Swapping side chains on a nanobody against a DUF3253 protein

The target was a DUF3253 domain-containing protein from Alphaproteobacteria.

Target sequence: MSKASYVKRVVMTHDTEETEEPVIDPIAQSILDTLADGSALTVEQMAKVIGEQRKKPKDGPQLWRKYMQAVKQQAMHLGKTGKIEIVHKGVVVDPDNFKGRVHLHLKK

Starting nanobody, numbered sequentially along the chain: QVQLQESGGGLVQAGGSLRLSCAASEHTDVTLILGWFRQAPGKEREFVAAISARSDKTYYADSVKGRFTISRDNAKRTQYLQMSSLKPEDTAVYYCAAAVTKRGVDRAEEYRYWGQGTQVTVSS

The predicted pose of the binder on its target:
């Protein structure tokens, strides 16, 4: 019915009232929200998006670098729990061990 | 810093068509949503249409569904609004905009970058 309801279905939320007992890491949630419309982004692109959303007037153009490790770690977690796929050169790779330029997208 | 520039506005008779274009001054990795808003004299700015910068997802105000089509060409850093079956009530200044969040694609306050606007006038 609402846009919020649509987003929940894309990230495979439950049907009725769901308790938010487990805390979802804010970076992981940002990754899922960004990918929800079918977008695919590299780890670097994701870090830049997240950095820009959190940017304050004093921050410089390199803010995204401080998010790189967190994005990578949360992408590994989301890949291991079946929420996203991590793709290198068109091939889905092991979320526990990936290197190089990879793309992130919601699991189909 | 991204600058947006609209073109394609003008005077058209009811039932006619126009295509608006919006060019961005540079590529940006941070833009998630590309949108169009319009403002008629004496009215608040209202949402018209939006498209994801990286997927096929589109959004339309009810008043323009079936008549307007938003699209983009990322290689040219340009988004388009094809307007058909135009009505006098579509008369407004049309603004393109870009957002770095997908929260509230239909809310002007969520858009960070804005063009200067192009006038569309639909005569009876």
């Amino acid at each position: 019915m609402s846009k919020a309801s649509y987003v929940k279905r894309v990230v495979m939320t439950h049907d009725t009232e769901e308790t938010e007992e487990p805390v979802i890491d804010p970076i992981a949630q940002s990754i899922l929200d960004t990918l929800a419309d079918g977008s695919a982004l590299t780890v670097e692109q994701m870090a830049k998006v997240i950095g820009e959303q959190r940017k304050k007037p004093k921050d410089g153009p390199q803010l995204w670098r401080k998010y790189m490790q967190a994005v990578k770690q949360q992408a590994m977690h989301l890949g291991k729990t079946g929420k996203i796929e991590i793709v290198h050169k068109g091939v889905v790779v092991d979320p526990d061990n990936f290197k190089g330029r990879v793309h992130l997208h919601l699991k189909k | 810093q991204v600058q947006l520039q609209e073109s394609g506005g003008g005077l058209v008779q009811a039932g006619g068509s126009l295509r608006l274009s919006c060019a961005a001054s540079e590529h940006t990795d941070v833009t998630l949503i590309l949108g169009w808003f319009r403002q008629a004299p004496g009215k608040e700015r209202e949402f018209v249409a939006a498209i994801s910068a990286r997927s096929d997802k589109t959004y339309y105000a009810d008043s323009v569904k079936g008549r307007f089509t938003i699209s983009r060409d990322n290689a040219k850093r340009t988004q388009y609004l094809q307007m058909s079956s135009l009505k006098p009530e579509d008369t407004a200044v049309y603004y393109c905009a870009a957002a770095v969040t997908k929260r509230g694609v239909d809310r002007a306050e969520e858009y960070r970058y804005w063009g200067q606007g192009t006038q569309v006038t639909v005569s009876s």

Every structure and binding effect described here was computed, and none was measured.

We began with R54Y in the binder's CDR2, and the predicted change in binding was an increase. The arginine had rested against target S39, L41 and Q45, hydrogen bonding to Q45. Tyrosine gave up that bond but kept those neighbors, and its backbone formed a hydrogen bond with the backbone of target A40. A flat ring probably suited this partly nonpolar patch better than a flexible, charged chain. This mutant became the baseline.

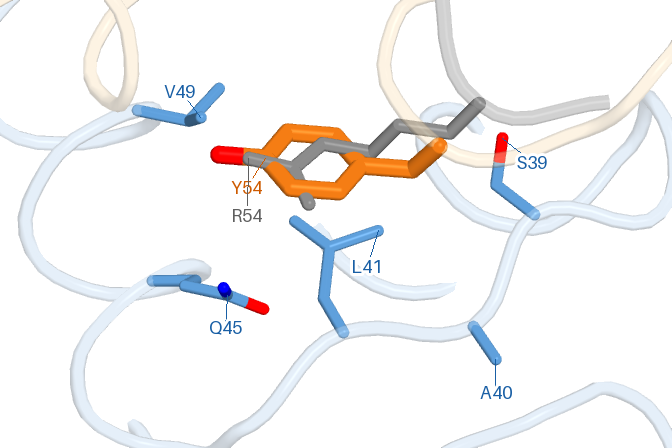
R54Y beside target S39, A40, L41 and Q45, with the old side chain in gray, the new one in orange and target residues in blue. Dashes in these pictures mark polar contacts in a single prediction; a bond that most other predictions lack is treated as absent in the text.

With S55L+R112L, predicted binding dropped sharply, and the model could not place the binder reliably. In the baseline, binder S55 hydrogen bonded to the backbone of target D37, while R112 in CDR3 made a salt bridge and a hydrogen bond with target E52. Leucine's side chain can do neither job, though we could not divide the blame between the swaps.

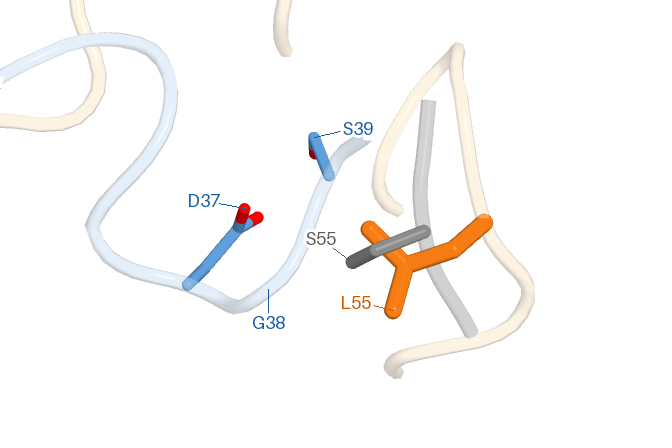
S55L near target D37, G38 and S39.

For S52D+Y54R, our model estimated much diminished binding, with no dependable pose. Binder S52 had hydrogen bonded to target D37 and S39, so an aspartate there would likely face a like charge. The other swap undid the tyrosine. Since the starting design had docked with arginine at 54, S52D was the likelier cause of the lost pose, but it was not tested alone.

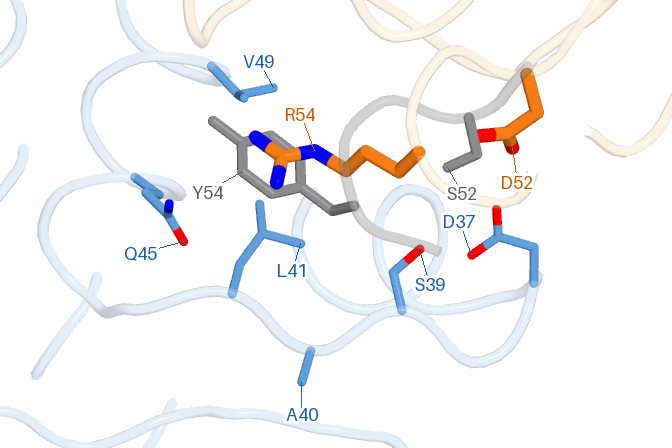
S52D+Y54R with target D37, S39, A40, L41 and Q45.

The computed effect of V30D+K57H was a large decrease. Binder V30, in CDR1, had sat against K48 and E52 on a target helix. Aspartate lost the K48 contact and put a negative charge beside E52, and the hydrogen bonds from binder R112 and Y113 to E52 disappeared. Meanwhile, H57 leaned on target D37, which the lysine had only grazed. Repulsion at position 30 was a plausible explanation, although the swaps came together.

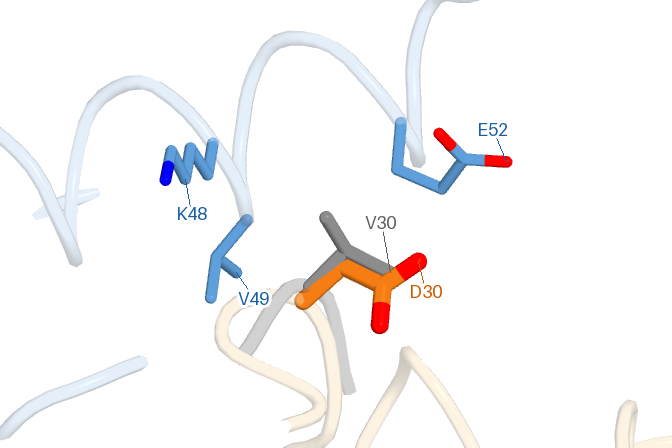
V30D near target K48, V49 and E52.

Given L32Q+Y54V, predicted binding fell steeply. Binder L32 had nestled against target T34 and V49, whereas the more polar glutamine touched only V49. Valine at 54 reached only target S39, losing L41, Q45 and the backbone bond to A40. Both swaps thinned the packing, and either could have been costly.

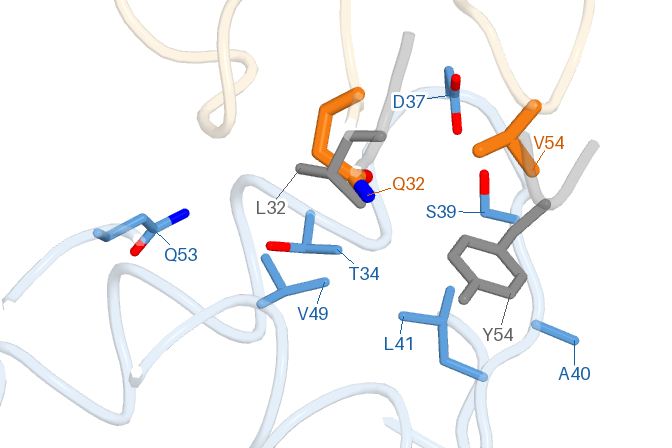
L32Q+Y54V among target T34, S39, A40, L41 and V49.

Next came T28I+D29E, which our model estimated boosted binding. Neither threonine nor isoleucine at binder position 28 held a steady contact with the target. At 29, the longer glutamate preserved the salt bridge to target K48, though it no longer packed against that lysine. The contacts did not explain the gain, and neither swap could be credited alone. Both went into the baseline.

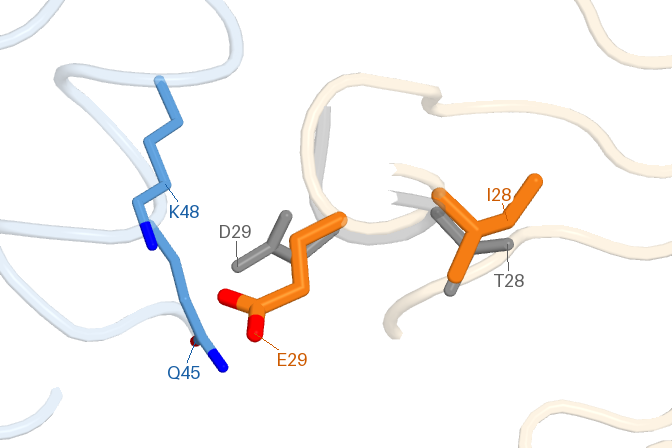
T28I+D29E near target Q45 and K48.

For R103K, in CDR3, the predicted change was essentially nil. The swap conserved the positive charge, and neither side chain engaged the target steadily. Binder S55 lost its contact with target G38 and its bond to the D37 backbone, at no apparent cost. We kept the arginine.

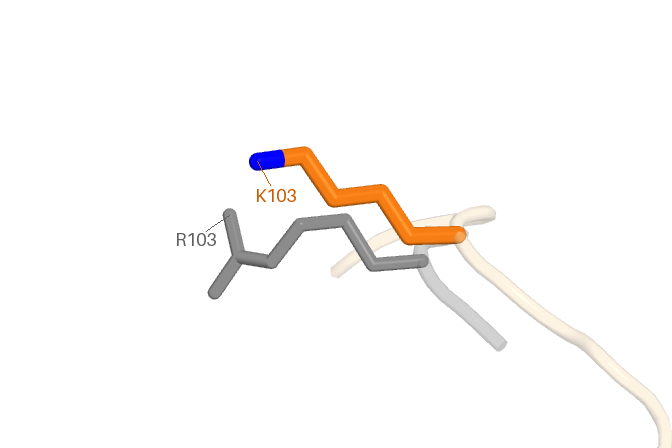
R103K, with no target residue close enough to be drawn.

With Y54S, modelled binding dropped a long way, and no trustworthy pose emerged. Serine retained a hydroxyl but was far too short to cover target S39, L41 and Q45 as tyrosine had. This single swap suggested that the interface relied on a large side chain at binder position 54.

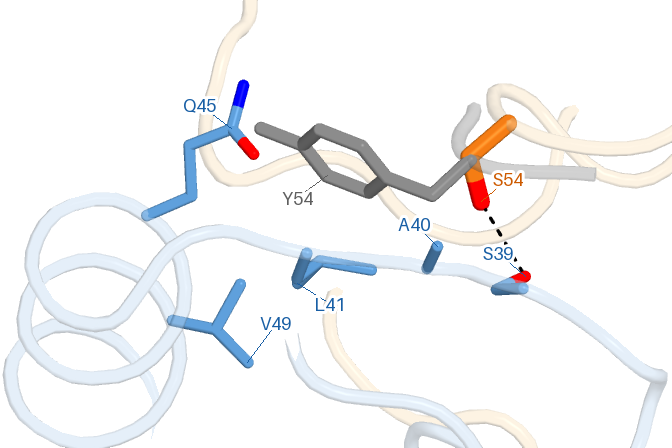
Y54S beside target S39, A40, L41 and Q45.

Our model estimated that Y54H diminished binding, though less severely than serine had. Histidine held on to target S39 and L41 and to the backbone bond with A40, but lost Q45. Its smaller, more polar ring apparently covered only part of the patch, so tyrosine stayed.

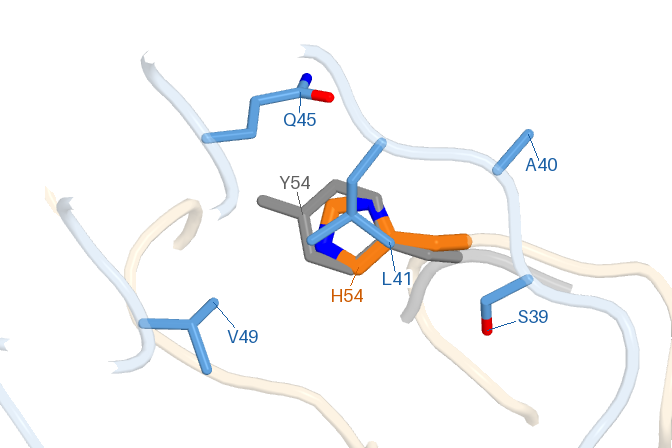
Y54H beside target S39, A40, L41 and Q45.

The predicted effect of S55G was a large decrease. Binder S55 had fitted against the target loop of D37, G38 and S39, hydrogen bonding to the D37 backbone, and glycine hardly brushed that loop. Binder S52 also lost its hydrogen bonds to D37 and S39, and Y54 lost touch with S39. A new bond from binder K102 to S39 did not compensate. Glycine may have left CDR2 too flexible or too poorly supported.

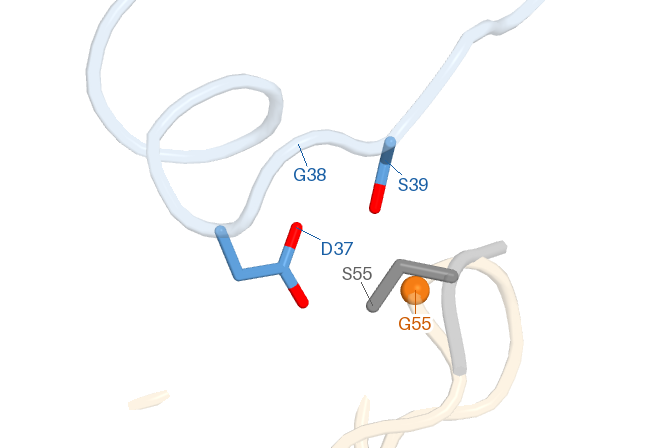
S55G next to target D37, G38 and S39.

Given S55I, computed binding also fell heavily. Isoleucine still touched target D37, G38 and S39, but without serine's hydrogen bond. Once more, binder S52 lost its hydrogen bonds and Y54 its contact with S39. The bulky, branched side chain probably pushed its neighbors out of position, so touching the same target residues was not enough.

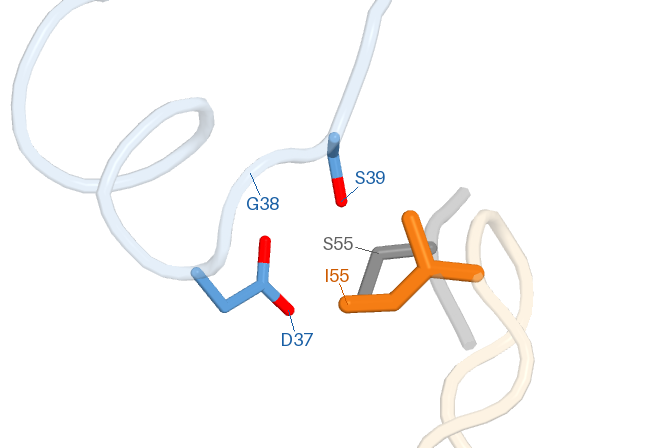
S55I next to target D37, G38 and S39.

For K102N, in CDR3, our model estimated stronger binding. The lysine had made a salt bridge with target D37 and a hydrogen bond to the T34 backbone. Asparagine gave up the salt bridge and bonded to the backbones of both D33 and T34, while binder T101 came to rest against target Q53. Binder R112 lost its salt bridge to E52, and S55 its hold on D37 and G38. A short amide fitted to the target backbone may have been worth more than those flexible charge pairs. This became the baseline.

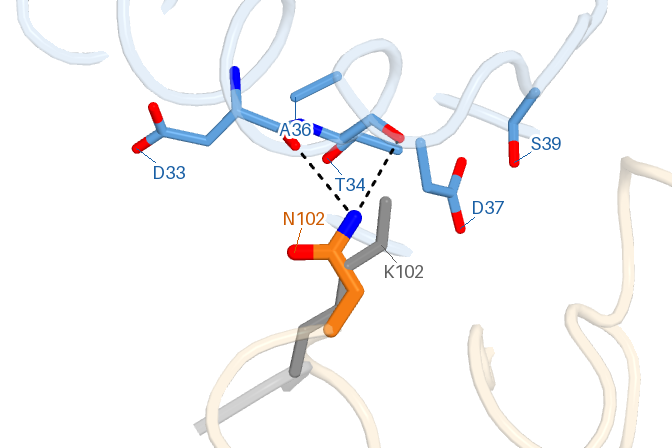
K102N near target D33, T34 and D37.

The computed change for S52N was a decrease. Like serine, asparagine hydrogen bonded to target D37 and S39, but contacts slipped elsewhere. Binder L32 lost target V49, Y54 lost its backbone bond to A40, and N102 lost its bond to T34. The larger side chain seemed to keep its own partners by shifting the rest of the binder.

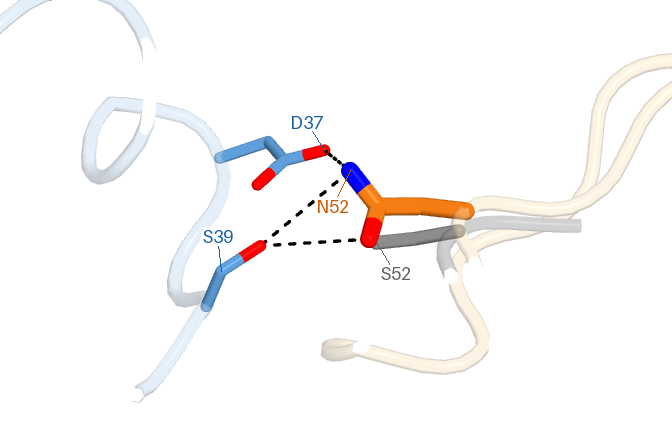
S52N with target D37 and S39.

With T31I, in CDR1, predicted binding stayed about level. Threonine had only skimmed target V49, and isoleucine made no lasting contact. Binder S55 regained target D37 and G38, and R112 traded its backbone bond to E52 for a salt bridge, while V100 and T101 stopped packing against Q53. These shifts apparently balanced out, and the baseline stood.

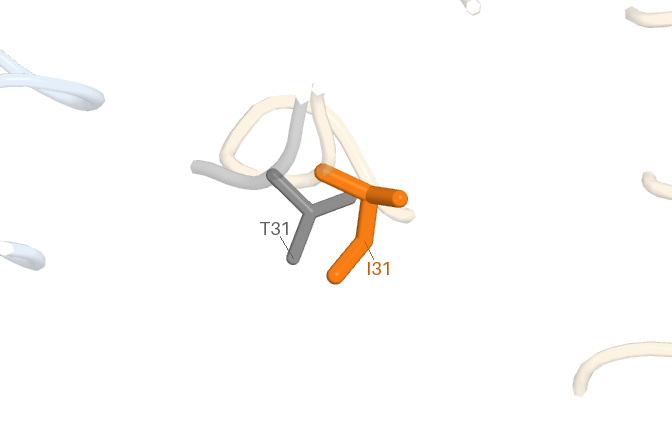
T31I, with no target residue near enough to be shown.

Our model estimated that S55D greatly weakened binding, and it found no convincing pose. In this baseline, binder S55 simply rested against target S39. Aspartate would have brought extra bulk and a negative charge close to target D37, a likely source of repulsion.

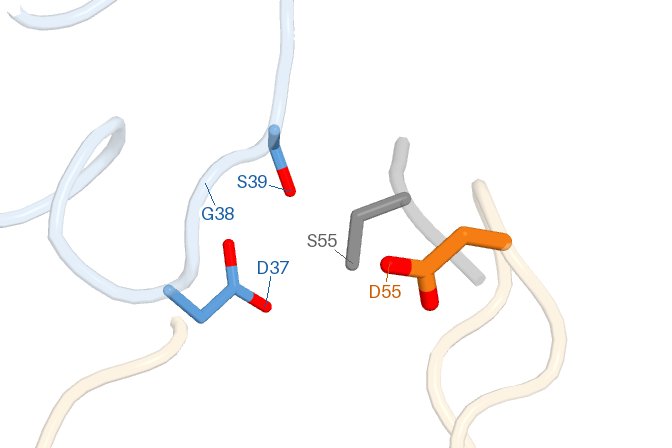
S55D next to target D37, G38 and S39.

For V30F, the predicted change was negligible. Phenylalanine kept valine's contacts with target K48 and E52 and also reached target W64. There was evidently room for a larger nonpolar group here, but the added contact brought no clear benefit, so we kept valine.

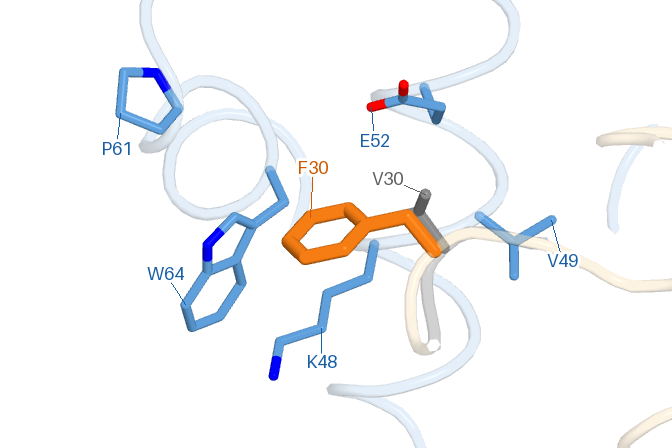
V30F among target K48, E52 and W64.

Given S55A, modelled binding held roughly steady. Alanine touched target G38 as well as S39, which serine had already contacted. The hydroxyl therefore seemed dispensable in this baseline. Taken with the other swaps at binder position 55, this pointed to a need for a small, uncharged side chain, though more than glycine offered. Serine was retained.

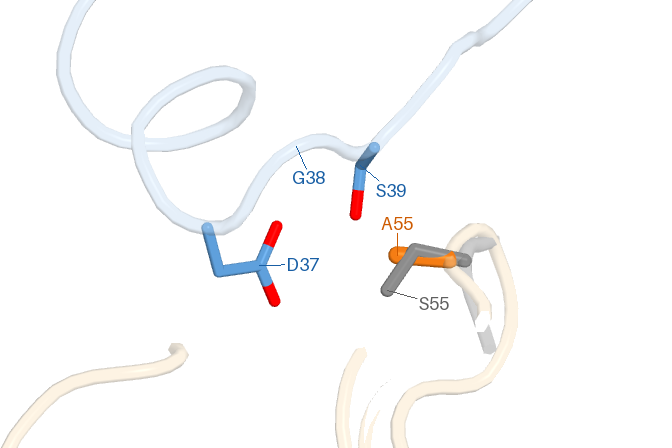
S55A next to target D37, G38 and S39.

The best design overall was therefore T28I+D29E+R54Y+K102N. It was predicted to bind far better than the starting nanobody, with a confidently modelled interface.

Final sequence: QVQLQESGGGLVQAGGSLRLSCAASEHIEVTLILGWFRQAPGKEREFVAAISAYSDKTYYADSVKGRFTISRDNAKRTQYLQMSSLKPEDTAVYYCAAAVTNRGVDRAEEYRYWGQGTQVTVSS

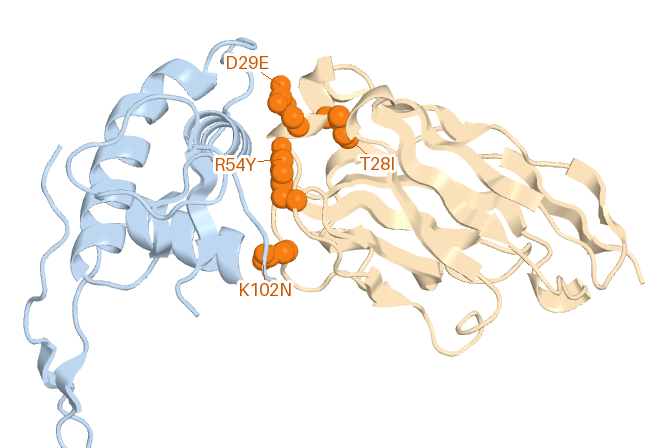
The whole final complex, with the target in pale blue, the binder in pale orange and the side chains that differ from the start as orange spheres.

So what did this target want from a binder? The predictions favored, above all, a close fit between CDR2 and the target loop from D37 to L41. At binder position 54, tyrosine did best, spanning target S39, L41 and Q45 with a backbone bond to A40. Position 52 favored serine, a small hydrogen bonding partner for target D37 and S39, and position 55 favored serine or alanine.

Along the target helices, the favored design paired binder E29 with target K48 and placed nonpolar side chains at 30 and 32, against K48 and E52 and against T34 and V49, respectively. In CDR3, the predictions preferred asparagine to lysine at 102, bonding to the backbone of target D33 and T34. Binder V100 and T101 met target Q53, and R112 and Y113 hydrogen bonded to E52, though none of these was swapped alone.

The predictions argued against smaller side chains at binder position 54, extra bulk at 52 or 55, and glycine at 55. They also disfavored aspartate near the target's acidic D37 and E52, most clearly at 55, and more tentatively at 52 and 30, where it came with another swap. The swaps tried at 31 and 103, which had little or no contact with the target, offered no predicted gain.